# Fitting a minibinder to a Fis family regulator

The site on this Fis family transcriptional regulator from Burkholderiaceae posed a problem of mixed chemistry. Its helices and flanking loops set hydrophobic side chains among acidic, basic and neutral polar ones. A binder had to cover the greasy surface without burying polar groups that then lacked a partner.

Target sequence: MSSRRGGARVSRPRKPLTKAMLLPMDQASVRQQSLNFHLALVACRDGHGNGHLFNELMRTVYLAWFLQQDGFGSEPVGRFKAAEIAVEAALELAHAANEWVLAEDAVPVFESLLALHDAQLATVPLHKIISAEHRLRQFLGGTASSPVPDVDPDGMA

Starting binder, 89 residues: MSRRALMEKYENLARPGRPRSYFHAQVEALELALDRAERLGDEADPEEVELLLEKGERLLEFAEEHGLEDDPAFKRLKRIVRRMRRRRQ

Modelled complex:
């Protein structure tokens, strides 16, 4: 749907939406997901990272991106690209030295994207969250290197 | 390893279809949070501590459903959750 030009009705599998799916996720679930991301960031910052925790960070960045593409948020594309660059740098260090560390100067990038995602979880209807998770699975099933478009260096914010 | 390769590896290992790997990954992250909450003591936000303990209890249930009770990580998580639940009484 979101990628279709023209905006007309689309033929897609239908499920009845319940009232619960038209509302944001409940507060306890939102807090748990926020806590998972914040704890992953603290651990990766402090040199206690691992592949699972860096995956948690990258998963959160991409979910935030997909939700922003659906109209929930206004962070510059360059912020998402900076998060990707920071994780790739950490992966290079992990390969070269077996150290899973997020660079200190990348921490504010992830803090910004966490704040975006916290706001999204608090306001976005649950079915949009589920749709963003579906788009993540579609990305992983394909061949693209990133769901976030490259930006011209001159065009980065 | 690329970002895409990272996610391909760990998304599959972190999903419930591989219950032992999923459980270990979730417990590792949770133990860091629980250790921090315990060190903070009375300064920890009680609502956040409750959410951490709820997540721990859900992971213990998951482990029981998948026959992981003999795993050292299960025994360790169970001990931490029980200790922190007693302190909050």
């Amino acid at each position: 749907m979101s990628s279709r030009r023209g905006g007309a009705r689309v033929s897609r599998p239908r499920k009845p939406l319940t009232k619960a799916m038209l509302l944001p996720m409940d507060q306890a679930s939102v807090r748990q997901q926020s806590l998972n991301f914040h704890l992953a960031l603290v651990a990766c910052r402090d040199g206690h990272g691992n592949g699972h925790l860096f995956n948690e960070l990258m998963r959160t960045v991409y979910l935030a991106w997909f939700l922003q593409q659906d109209g929930f948020g206004s962070e510059p594309v360059g912020r998402f690209k900076a998060a990707e660059i920071a994780v790739e740098a950490a992966l290079e260090l992990a390969h070269a030295a077996n150290e899973w560390v997020l660079a200190e100067d990348a921490v504010p990038v992830f803090e910004s994207l966490l704040a975006l995602h916290d706001a999204q979880l608090a306001t976005v209807p649950l079915h949009k969250i589920i749709s963003a998770e579906h788009r993540l699975r579609q990305f992983l099933g394909g061949t693209a290197s990133s769901p976030v478009p490259d930006v011209d260096p001159d065009g980065m914010a | 390893m690329s970002r895409r390769a990272l996610m391909e590896k760990y998304e599959n290992l972190a999903r419930p279809g591989r219950p032992r790997s999923y459980f270990h990954a979730q417990v590792e992250a949770l133990e860091l949070a629980l250790d921090r909450a315990e060190r903070l003591g009375d300064e920890a936000d009680p609502e956040e501590v409750e959410l951490l303990l709820e997540k721990g209890e859900r992971l213990l249930e998951f482990a029981e459903e998948h026959g992981l009770e003999d795993d050292p990580a299960f025994k360790r998580l169970k001990r931490i959750v029980r200790r922190m639940r007693r302190r909050r009484q």

Every structure here was predicted, and every effect on binding was computed from those structures rather than measured. All mutations were in the binder, and each variant was built on the running best and compared with it.

## Contacts from the first and third helices

Mutating Arg4 to Tyr was predicted to impair binding. In the starting design, this arginine on binder helix 1 hydrogen bonded to the backbone of the target's Phe139, Leu140, Gly142 and Ala144. The variant could not be placed reliably, so its contacts were unknown. A guanidinium group can donate hydrogen bonds in several directions, which a tyrosine hydroxyl probably could not match. Arg4 stayed.

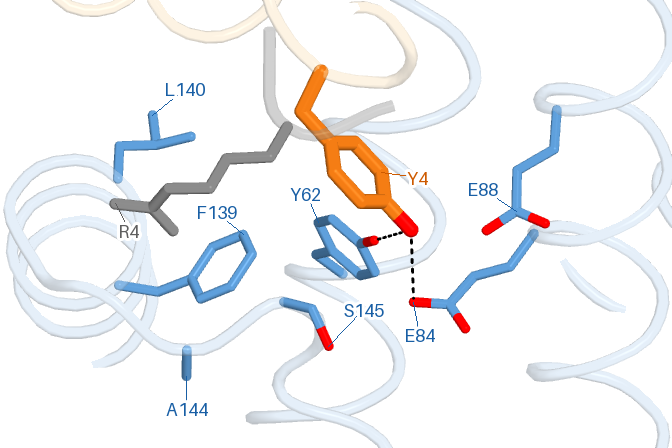
Arg4 to Tyr, with the old side chain in gray, the new one in orange, and target residues including Phe139, Leu140 and Ala144 in blue. Throughout, dashed lines are the polar contacts of just the one model drawn; the text counts only contacts that most of the models share.

With Arg58 to Asn, on helix 3, the predicted effect was positive. The arginine had no consistent partner, and the asparagine only grazed the target's Gln32, while the binder's Lys55 gained contact with target Leu35. Removing a long, charged side chain may have let the helix settle closer, though the contacts offered little explanation. This variant became the running best.

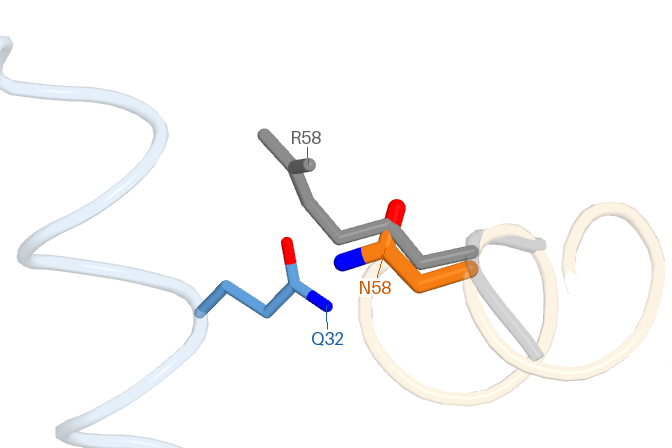
Arg58 to Asn beside target Gln32, with the old binder superimposed on the new pose.

The combination of Leu6 to Gln, Arg36 to Met and Lys55 to His was predicted to bind far worse. Leu6 had rested against the target's Gly51, Phe54, Asn55 and Leu91, a largely nonpolar patch that seemed a poor home for an amide. Arg36, on helix 2, had formed a salt bridge with target Asp46, although it also sat near the like charge of target Arg45. Lys55 had lain along the target's Leu35 and Leu39 and hydrogen bonded to its Asn36. With no dependable model of the complex, the loss could not be apportioned, and the set was dropped.

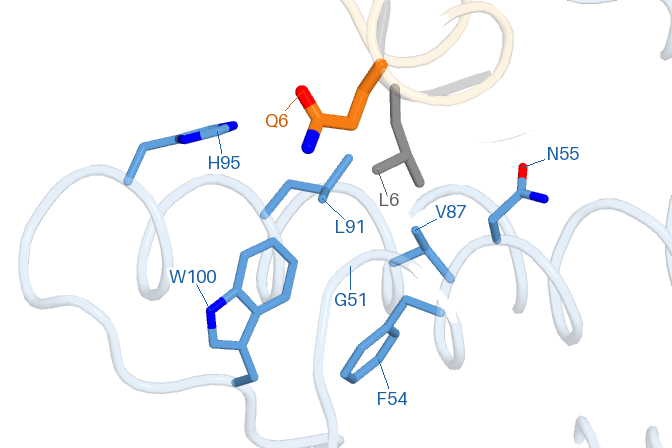
Leu6 to Gln among target residues including Gly51, Phe54, Asn55 and Leu91.

Arg4 to Tyr, this time with Leu6 to Glu and Ala29 to Leu, was computed to be strongly unfavorable. Again no reliable arrangement emerged. The tyrosine had already been unfavorable alone, and the glutamate would have had to shed water to enter the leucine's greasy niche. Ala29, on helix 2, had lightly touched the target's Leu39, Ala43 and Leu53, where a larger side chain might have filled space or collided. None of these mutations was kept.

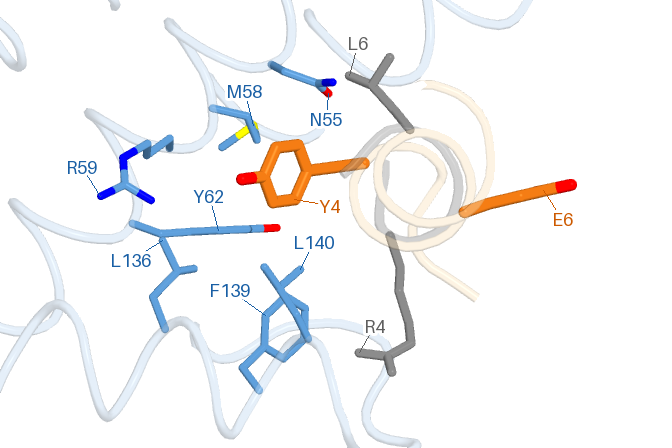
Arg4 to Tyr and Leu6 to Glu, with target residues including Met58, Tyr62, Phe139 and Leu140.

## The surfaces around the target's histidines

Leu32 to Phe, on helix 2, left predicted binding essentially unchanged. The leucine had touched target His48, and the larger ring also reached the target's Val42 and Asp46. Elsewhere, however, binder Arg36 lost its salt bridge to Asp46, binder Arg3 lost contact with target Val87, and binder Leu51 parted from target Leu35. Gains and losses apparently cancelled, and the running best kept its leucine.

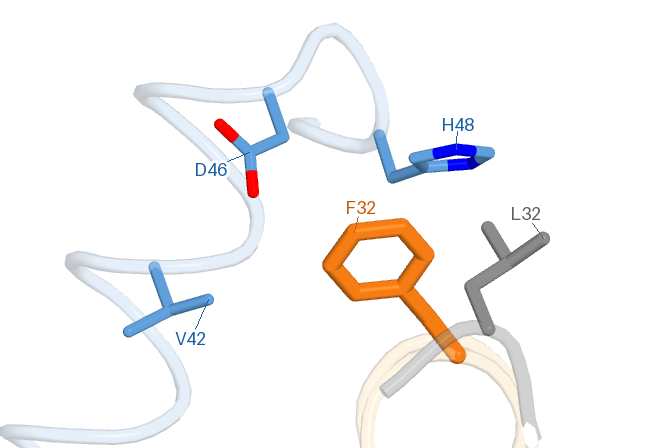
Leu32 to Phe next to target Val42, Asp46 and His48.

Pairing Tyr10 to Thr with Glu54 to Asp was predicted to impair binding severely. Tyr10, on helix 1, had covered the target's Gly51, His52 and Asn55, while Glu54, on helix 3, had formed a salt bridge with target Arg31 and touched target Leu35. Both replacements were shorter and may have fallen short of those partners, but the complex was too uncertain to show this. The pair was discarded.

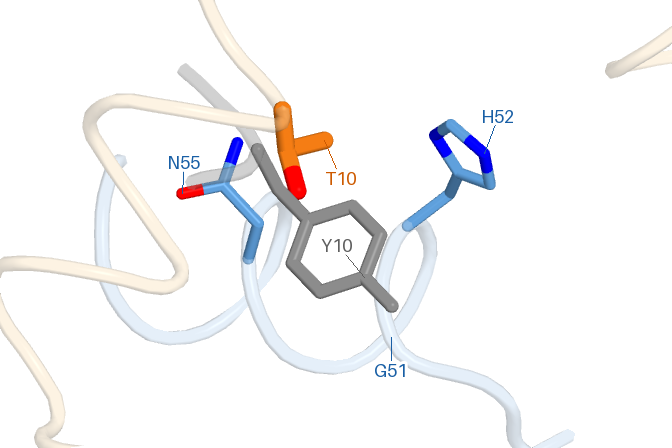
Tyr10 to Thr near target Gly51, His52 and Asn55.

A variant carrying Ala14 to Asn and Asn58 to Phe was predicted to bind worse. Ala14, in the loop after helix 1, had only skimmed the target's His52, Asn55 and Glu56, and Asn58 had been just as marginal at target Gln32. Such faint contacts did not explain the result, and the variant gave no trustworthy pose to examine. It was set aside.

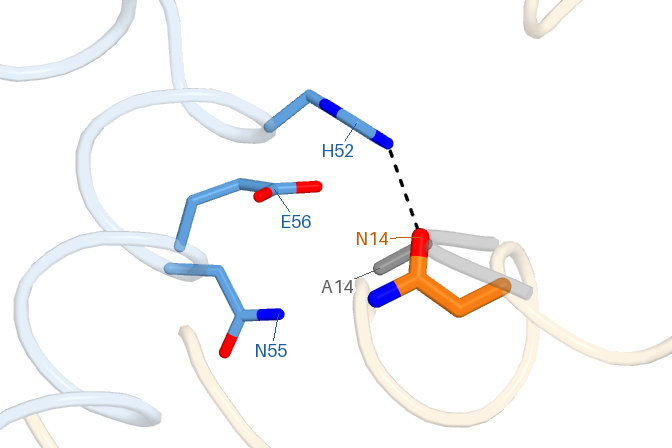
Ala14 to Asn near target His52, Asn55 and Glu56.

## The loop after the first helix

For Glu11 to Pro, the predicted effect was strongly negative. The glutamate had hydrogen bonded to target Asn55, formed a salt bridge with target Arg59 and touched target Leu140. Proline could offer neither polar interaction, and it also restricts backbone rotation and lacks an amide hydrogen. Any of these differences might have mattered, since the variant could not be positioned with confidence. The running best was unchanged.

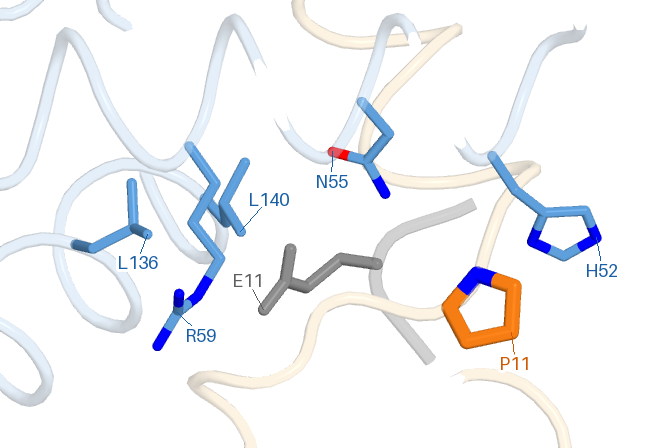
Glu11 to Pro, with target residues including Asn55, Arg59 and Leu140.

Glu11 to Gly, together with Ala14 to Asp, was predicted to improve binding greatly. The glycine retained only a light touch on target Asn55, and the aspartate had no lasting partner. Other contacts shifted: binder Leu6 reached target Trp100, and binder Tyr22 met target His52, including through a backbone hydrogen bond. Meanwhile, binder Leu13 left His52, binder Arg36 lost its salt bridge to target Asp46, and binder Leu51 lost target Leu35.

The salt bridge at position 11 was therefore dispensable, at least alongside Asp14, so the proline result more plausibly reflected backbone restriction. A flexible glycine may have allowed the neighboring helices to seat better, although neither mutation was tested alone. Both entered the running best.

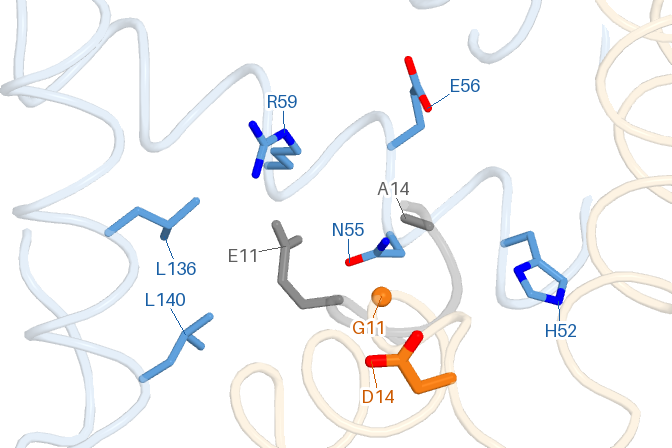
Glu11 to Gly and Ala14 to Asp, with target residues including His52, Asn55, Glu56 and Arg59.

## Along the first and second helices

Combining Lys9 to Pro, Tyr10 to Phe and Leu32 to Val was computed to be highly unfavorable. Position 9 had no regular target contact before or after, and Val32 still touched target His48. Phe10 stayed against the target's Gly51 and His52 but lost its Asn55. The missing hydroxyl may have contributed, as may a proline disrupting helix 1, which shows how a residue without contacts could still matter. The variant was not kept.

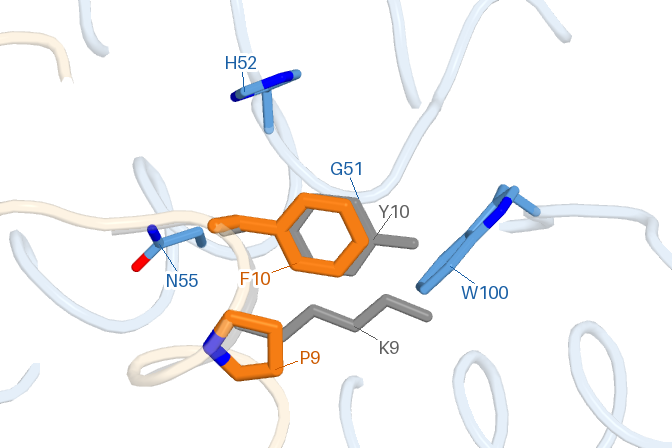
Tyr10 to Phe and Lys9 to Pro, with target Gly51, His52, Asn55 and Trp100.

Tyr22 to Gln with Leu32 to Ser, both on helix 2, was predicted to bind much worse. Tyr22 had lain against target His52 and made a backbone hydrogen bond with it, and Leu32 had leaned on target His48. Smaller, polar side chains probably covered those histidine rings less well, but no credible pose was available to confirm it. Both original residues remained.

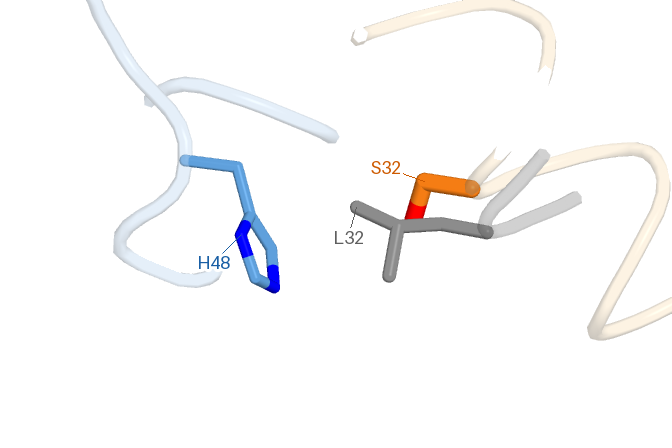
Leu32 to Ser beside target His48.

The predicted effect of Glu8 to Leu plus Arg36 to Lys was negative. Neither original residue held a stable target contact in the running best. The new leucine, on helix 1, just brushed target Leu140, and the lysine found no partner. These contacts did not account for the decline, and the pair was dropped.

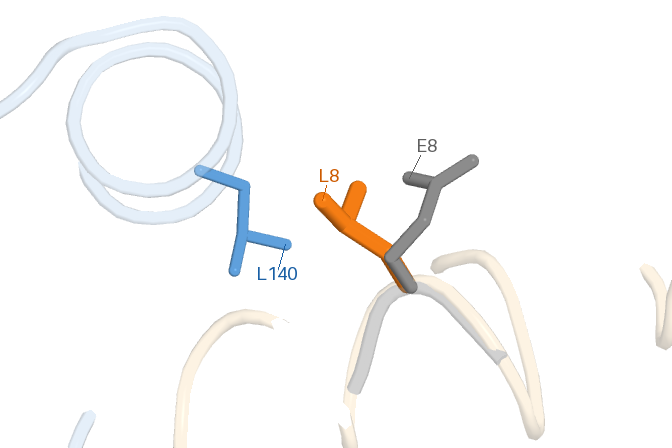
Glu8 to Leu near target Leu140, in the variant that also carried Arg36 to Lys.

On its own, Glu8 to Leu was predicted to impair binding sharply. The leucine again made only glancing contact with target Leu140. It thus sufficed for a loss in this background, without the change at position 36. A mostly exposed hydrophobic side chain may have been a poor trade for glutamate, but the contacts showed no clear cause. Glu8 was retained.

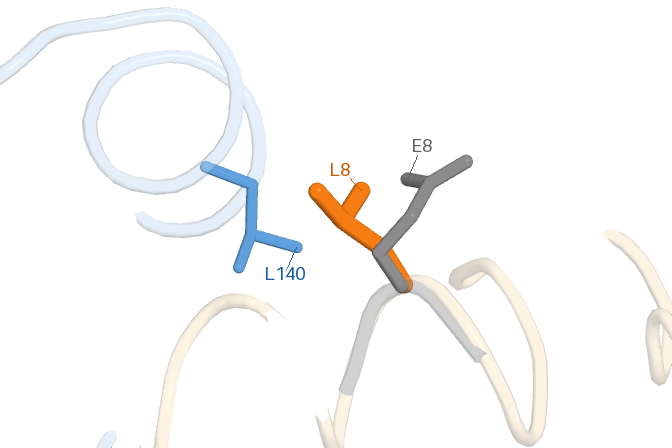
The single mutation Glu8 to Leu near target Leu140.

## The loop and the periphery

The set of Leu13 to Pro, Ala63 to Gly and Arg87 to Glu was computed to be favorable. Leu13 had no persistent contact at this stage, whereas the proline sat against target Arg59. Binder Gly11 gained a backbone hydrogen bond to target Asn55, and binder Met7 lost contact with target Leu136. Position 63 on helix 3 and position 87 on helix 4 had no steady partner in either design. Proline may have fixed the loop in a useful shape, but its contribution was not isolated. All three mutations joined the running best.

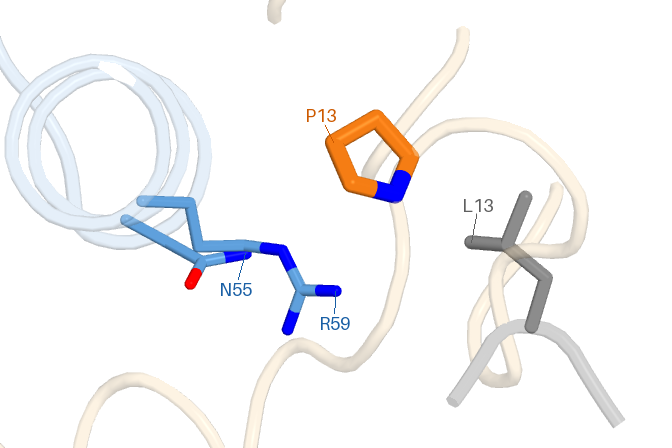
Leu13 to Pro with target Asn55 and Arg59, the old binder overlaid on the new pose.

In this background, Glu8 to Leu with Arg82 to Glu had a roughly neutral predicted effect. Glutamate and leucine at position 8 both skimmed target Leu140, and position 82, on helix 4, had no firm contact either way. The earlier penalty of Leu8 evidently depended on context, perhaps on the altered loop or the accompanying charge reversal. The running best stood.

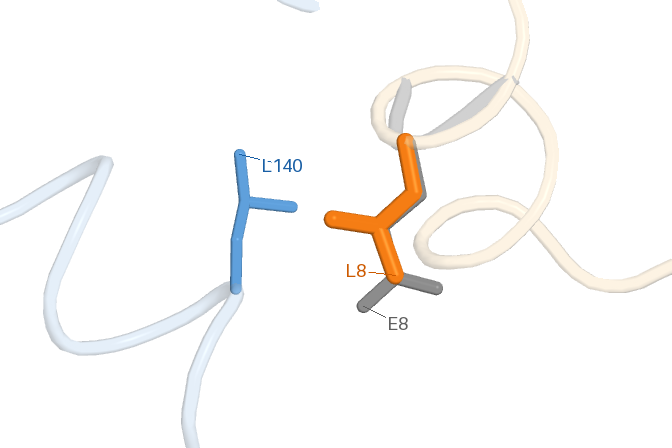
Glu8 to Leu near target Leu140, in the variant that also carried Arg82 to Glu.

## The whole interface

The best design overall carried Glu11 to Gly, Leu13 to Pro, Ala14 to Asp, Arg58 to Asn, Ala63 to Gly and Arg87 to Glu. It was predicted to bind far better than the starting design, and its interface was modelled with confidence.

Final binder: MSRRALMEKYGNPDRPGRPRSYFHAQVEALELALDRAERLGDEADPEEVELLLEKGENLLEFGEEHGLEDDPAFKRLKRIVRRMRRERQ

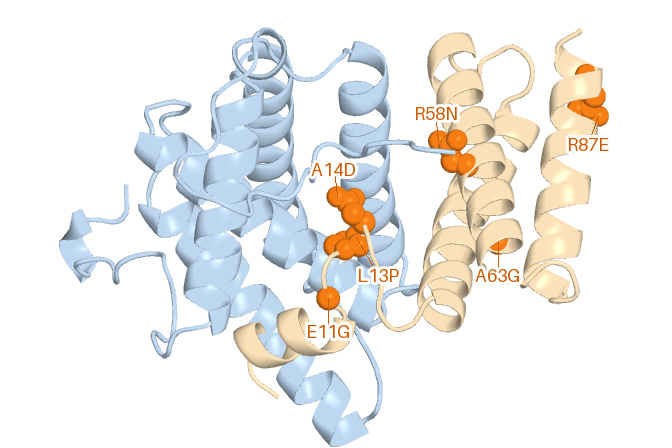
The whole final complex, with the target in pale blue, the binder in pale orange, and side chains that differ from the start as orange spheres.

The predictions favored keeping the contact face of helix 1. Arginine at position 4 supplied hydrogen bond donors to the target backbone from Phe139 to Ala144. Arg3, never mutated, formed salt bridges with the target's Glu84 and Glu88. Hydrophobic Leu6 met the target's Phe54, Leu91 and Trp100, the untested Met7 met its Met58, Tyr62 and Leu140, and aromatic Tyr10 covered its Gly51, His52 and Asn55.

In the loop, the predictions favored Gly11 with Asp14, and then Pro13 against target Arg59, each as part of a combination. On helix 2, they supported retaining Tyr22 by target His52 and a bulky hydrophobic residue at position 32 by target His48. On helix 3, Leu52 and Lys55 covered the target's Leu35 and Leu39, Glu54 ended up hydrogen bonded to target Gln32, and asparagine was preferred to arginine at position 58.

The clearest things to avoid were tyrosine at position 4 and proline at position 11, while leucine at position 8 never brought a predicted gain. On the weaker evidence of combined mutations, the predictions also disfavored polar residues at position 6, proline within helix 1, and smaller side chains at positions 10, 22, 32, 54 and 55.